Engineer: The target is the RNA polymerase sigma-70 factor, ECF subfamily, from Lachnospira eligens.

Target sequence: MAEDKGFEKIIERNGKSIYKIAFVYMKNRFDADDVYQEVLLRYLKYRPHFENCEHEKNWFVAVTINVCKSFKTSAWQRHNVTVNDDSWSQILADNTESREISQDDTVMDALMQLDDDTRLIMQMYYYEGYSVKEISIMTKLKETSVYMRLSRGRKKMGRILSEW

Starting minibinder sequence: MTEKERKLAALKQELLKYGAKATQAVEKNLIKASREAGGDGEKVRKSFAKILNEASAAFDKFMKKHNAKRNKVLAE

All structures and binding changes here are computed predictions, not measurements.

What does L15F do in the binder?

Analyst: It is predicted to strengthen binding. L15, in the binder's first helix, rests against the target's T144. Phenylalanine keeps that contact and also reaches Y147 and M148 on the same target helix, so the broader ring plausibly helps this design by covering more nonpolar surface. The variant becomes the working design.

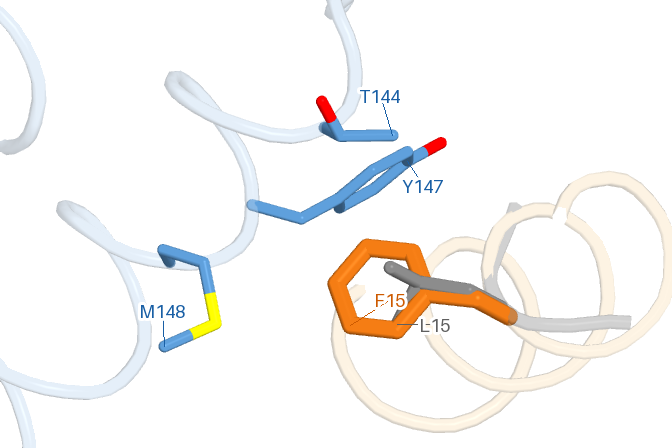
L15F beside target residues T144, Y147 and M148, with the old side chain gray, the new one orange and the target's residues blue. Only one of the repeated predictions is pictured each time, with dashes for its possible hydrogen bonds; only those that persist from model to model count as bonds in the text.

Engineer: What about F15R at the same position?

Analyst: Predicted affinity is far lower. F15 lies against the target's T144, Y147 and M148, whereas the arginine variant has no reliable placement on the target. One possible cause is the cost of pushing a charged group into a largely nonpolar patch. F15 stays.

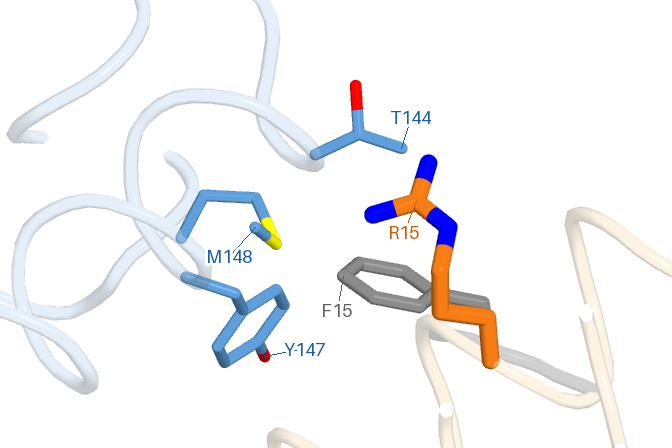
F15R overlaid on the working design's pose, with target residues T144, Y147 and M148.

Engineer: How does F48Y fare?

Analyst: The modelled interface deteriorates sharply. F48, in the binder's second helix, nestles among the target's I101, S102 and V107. Tyrosine adds only a hydroxyl, yet the bound arrangement becomes uncertain. That hydroxyl may lack room or a hydrogen-bond partner here, and the working design keeps F48.

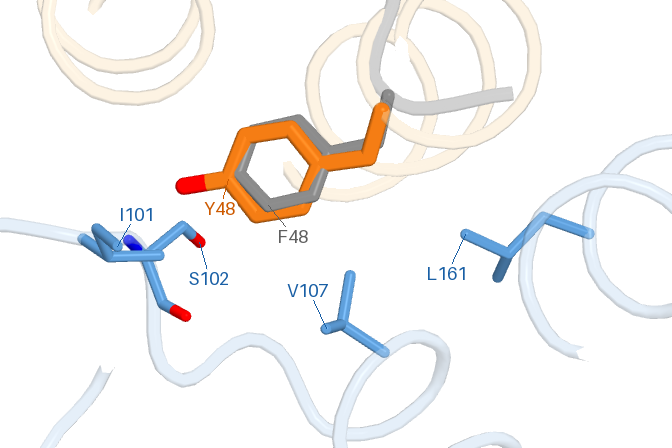
F48Y superimposed on the working design's pose, near target residues I101, S102, V107 and L161.

Engineer: And A20Y?

Analyst: It is computed to be highly unfavorable. A20 in the first helix only grazes the target's Y147, and no dependable complex emerges with tyrosine. A light contact need not mean spare room: the large ring may crowd the target and keep the helix from settling. Alanine is retained.

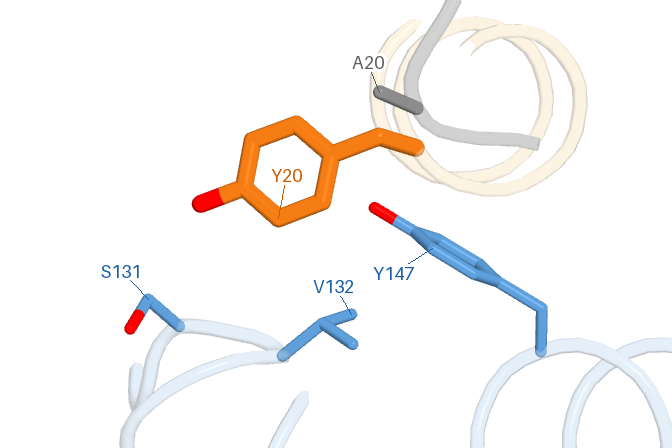
A20Y placed on the working design's pose, with target residues S131, V132 and Y147.

Engineer: What happens with S34A?

Analyst: The modelled interaction gets much weaker. S34, late in the first helix, touches the target's loop residue S102 and hydrogen-bonds to its backbone. Alanine lacks the hydroxyl for such a bond, which suggests that serine helps pin this loop, although the variant's own contacts cannot be assigned with confidence. S34 remains.

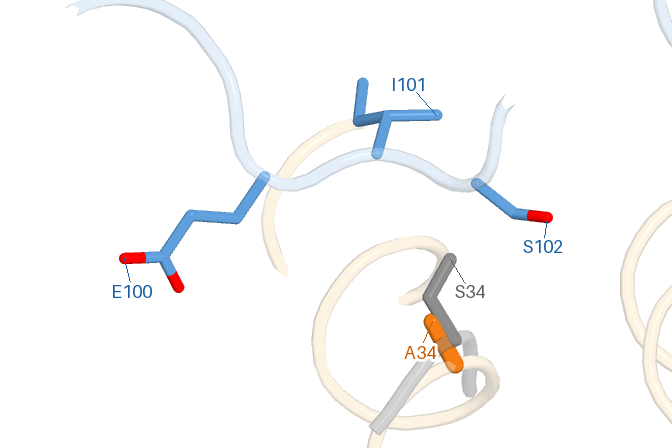
S34A overlaid on the working design's pose, beside target residues E100, I101 and S102.

Engineer: What is the prediction for F59Y?

Analyst: It is predicted to weaken binding greatly. F59 in the second helix sits against the target's M148 and S151, and with tyrosine there is no trustworthy pose to inspect. Perhaps a hydroxyl at the far end of the ring makes the side chain too long for this spot. The mutation is not kept.

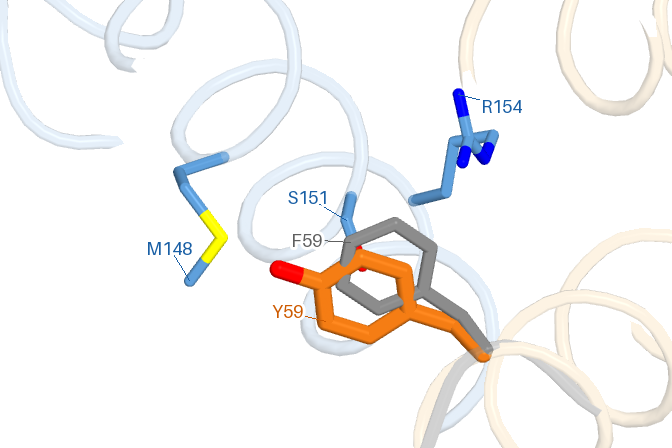
F59Y set on the working design's pose, with target residues M148, S151 and R154.

Engineer: How about A49N?

Analyst: Predicted affinity is much lower. The methyl group of A49, in the second helix, fits against the target's L161 and S162. The variant's position on the target is unresolved, but asparagine is larger and more polar, and probably hard to accommodate so close to a leucine. The working design keeps alanine.

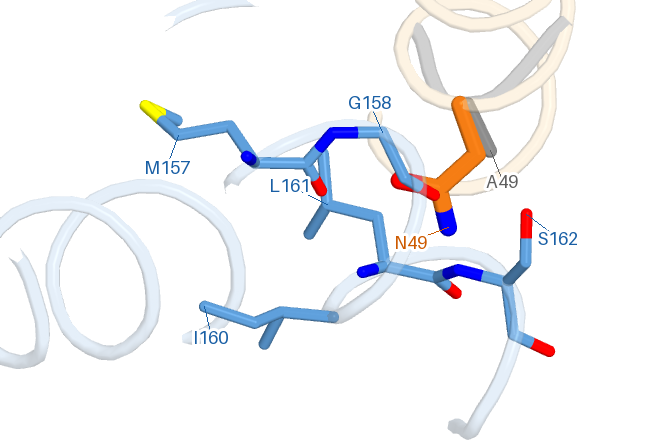
A49N superimposed on the working design's pose, among target residues M157, G158, I160, L161 and S162.

Engineer: Back at position 59, what does F59L give?

Analyst: This is computed to be very unfavorable. Leucine replaces the ring that meets the target's M148 and S151, and the binder no longer has a well-defined placement. Being hydrophobic is evidently not enough at this position; the branched side chain may give up the ring's fit without offering anything in return. The variant is set aside.

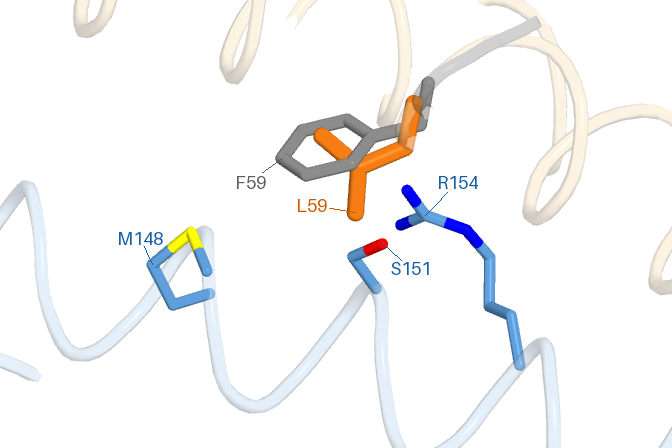
F59L overlaid on the working design's pose, near target residues M148, S151 and R154.

Engineer: What comes of R45M?

Analyst: The modelled interface deteriorates severely. R45, early in the second helix, lies along the target's T106, L161 and W164 and hydrogen-bonds to the backbone of L161. Methionine is also long and flexible, but its side chain cannot donate that bond. This may explain the loss, though the variant yields no reliable structure to check. R45 stays.

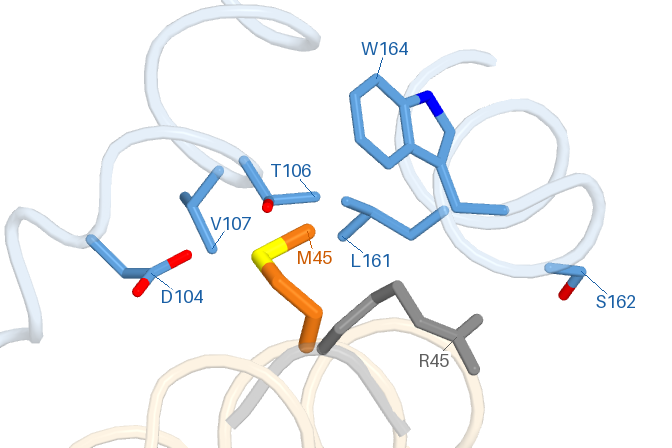
R45M placed on the working design's pose, with target residues D104, T106, V107, L161, S162 and W164.

Engineer: And F59D?

Analyst: The modelled interaction gets stronger. In place of the ring's packing against the target's M148 and S151, aspartate makes a hydrogen bond to S151 and a salt bridge with R154. Elsewhere, the binder's R45 loses contact with the target's T106. The short carboxylate seems to more than repay the lost packing, through a charge pairing that neither tyrosine nor leucine can offer. The working design now carries L15F+F59D.

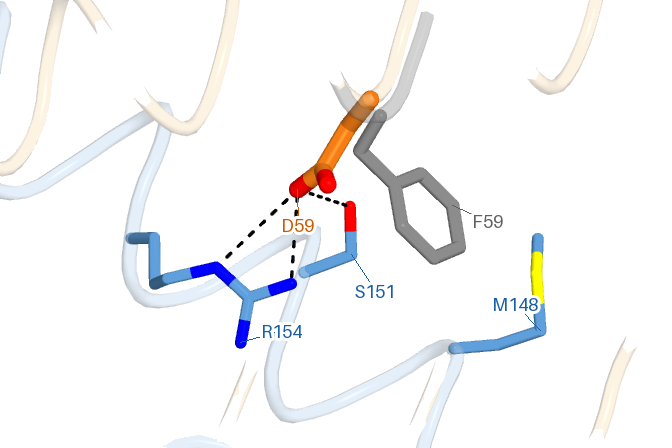
F59D with target residues M148, S151 and R154.

Engineer: On that background, what does F15V do?

Analyst: Predicted affinity is about the same. Valine only brushes the target's T144, giving up the ring's contacts with Y147 and M148, while the binder's M63 comes to rest on M148. That may compensate, or the ring may matter less once D59 is present. F15 is retained.

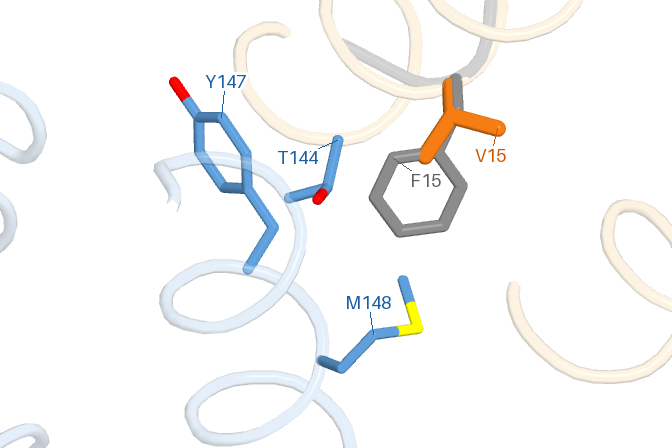
F15V beside target residues T144, Y147 and M148.

Engineer: How does M63L compare?

Analyst: It is computed to be roughly neutral. In the working design, M63 of the second helix has no persistent contact with the target, whereas leucine leans on the target's M148. This small nonpolar contact at the end of the interface apparently adds little, so methionine stays.

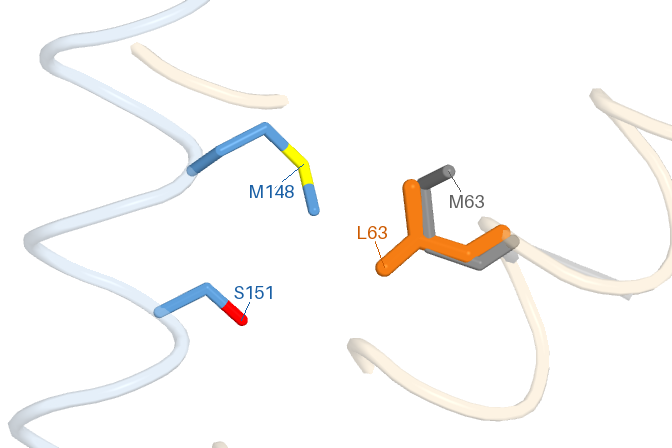
M63L near target residues M148 and S151.

Engineer: What about A55L?

Analyst: The modelled interaction is essentially as strong as before. A55 in the second helix scarcely reaches the target's R154. Leucine packs against it, and the binder's S56 gains a hydrogen bond to the backbone of the target's K155. The contacts do not explain why these additions bring no benefit. The mutation is not carried forward.

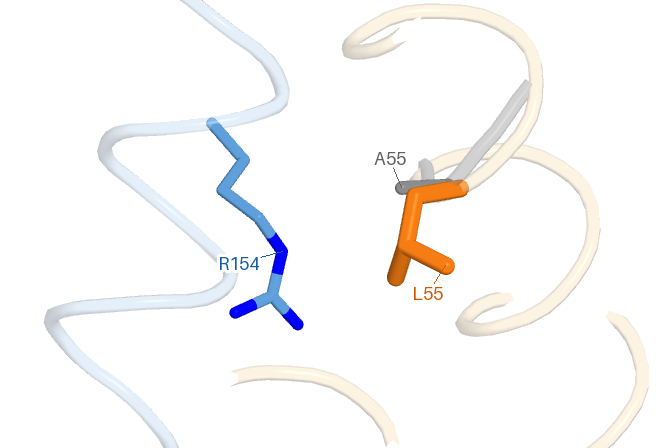
A55L next to target residue R154.

Engineer: What is the effect of G41R?

Analyst: It is predicted to leave binding about unchanged. G41, near the start of the second helix, skims the target's D104 and T106. Arginine lies against D104 and forms a salt bridge with it. Meanwhile the binder's R45 regains T106, but its V44 loses D104. These exchanges may cancel, and immobilizing a flexible arginine has its own cost. G41 remains.

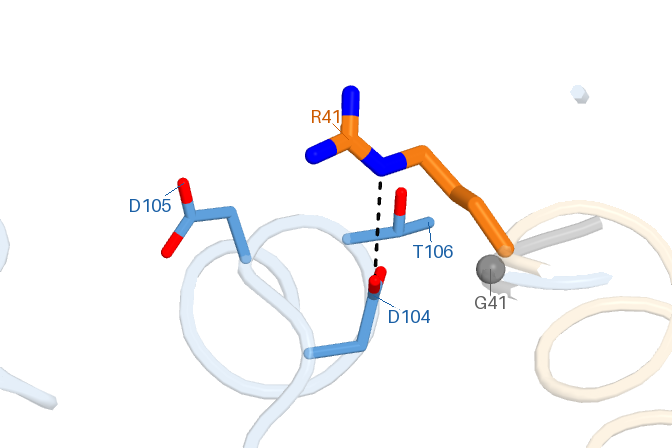
G41R with target residues D104, D105 and T106.

Engineer: How does K12T turn out?

Analyst: Predicted affinity hardly moves. K12 in the first helix rests on the target's T144, which the shorter threonine only just reaches. That peripheral contact appears to contribute little. The working design keeps lysine.

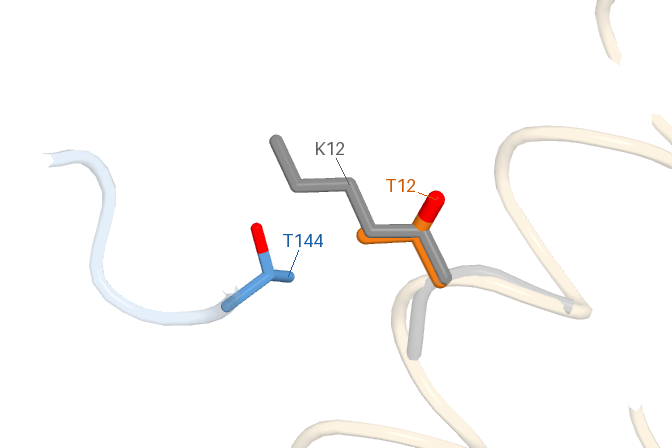
K12T beside target residue T144.

Engineer: And F15A?

Analyst: The modelled interface is about as good as before. Alanine has no lasting target contact, so the packing on T144, Y147 and M148 is gone, and this time no new contact appears elsewhere. That favors the idea that the ring is dispensable once D59 is present, although it helps alongside F59. With nothing gained, F15 stays.

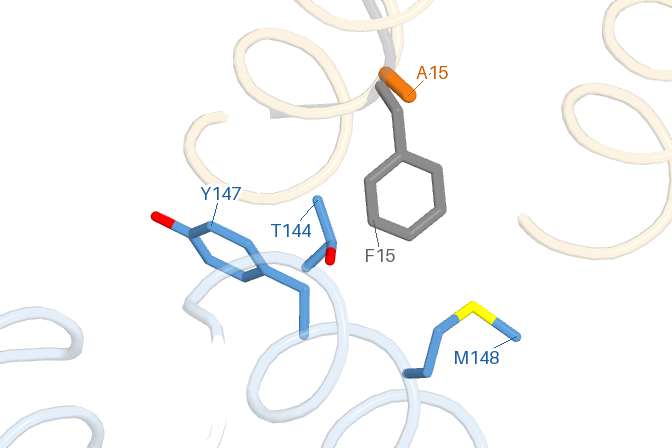
F15A near target residues T144, Y147 and M148.

Engineer: What does K17E do?

Analyst: The charge reversal is computed to make little difference. Neither lysine nor glutamate at this first-helix position holds a contact with the target, presumably because the side chain points toward solvent. K17 is kept.

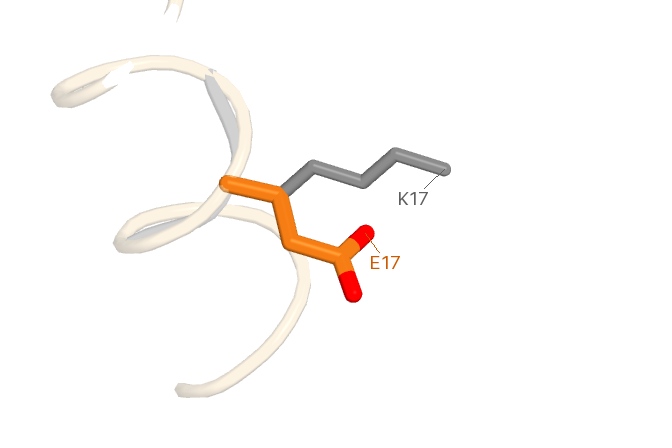
K17E on the binder, with no target residue close enough to be drawn.

Engineer: What happens with D60A?

Analyst: Predicted binding stays about level. D60 in the second helix forms a salt bridge with the target's K155, and alanine puts nothing in its place. Salt bridges often yield little net energy when water can solvate both partners, which may be the case here. The working design retains D60.

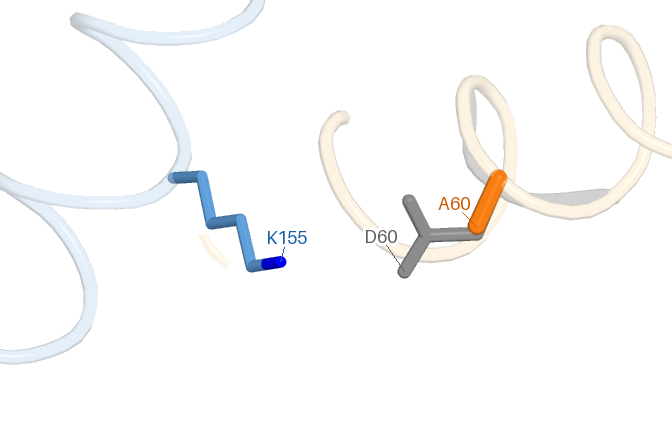
D60A next to target residue K155.

Engineer: Which design ranks best overall?

Analyst: The one carrying L15F+F59D. Its predicted binding is far stronger than that of the starting design, and its interface is modelled with confidence.

Final sequence: MTEKERKLAALKQEFLKYGAKATQAVEKNLIKASREAGGDGEKVRKSFAKILNEASAADDKFMKKHNAKRNKVLAE

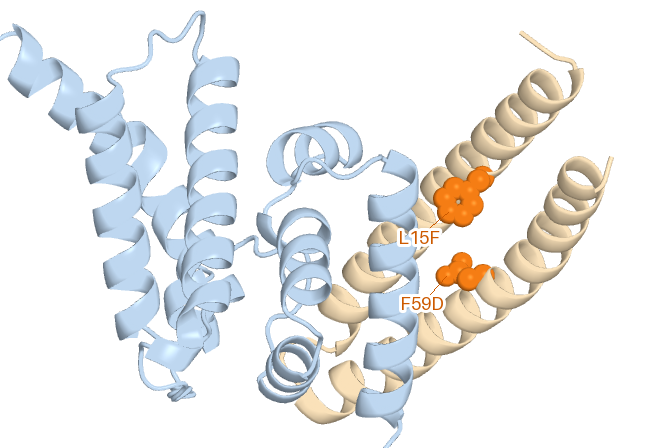
The whole final complex, with the target pale blue, the binder pale orange and the side chains changed by L15F+F59D as orange spheres.

Engineer: What does this target want from a binder?

Analyst: The predictions favor two helices that combine close nonpolar packing with well-placed polar groups. On the binder, that means phenylalanine at 48 against the target's I101 and V107, serine at 34 bonding to the backbone of the target's S102, and arginine at 45 bonding to the backbone of its L161. At binder position 59, aspartate paired with the target's S151 and R154 is preferred to phenylalanine. Positions 20 and 49 appear to need small side chains, though each has only one alternative for comparison.

The binder's L16, V26, L30, I31 and L52 supply further modelled packing, and T23, E27, R35 and N53 add polar links, but no variant tests their importance. Phenylalanine at 15 helps alongside F59, while valine or alanine serves about equally well with D59.

The predictions argue against arginine at 15, tyrosine at 20, 48 or 59, leucine at 59, asparagine at 49, and removal of the hydrogen-bonding groups at 34 and 45, all judged before D59 is in place. The mutations at 12, 17, 41, 55, 60 and 63 matter little, even when they add or remove a salt bridge. What the predictions favor is keeping the snug packing and backbone hydrogen bonds intact while offering the target's S151 and R154 a short acidic partner.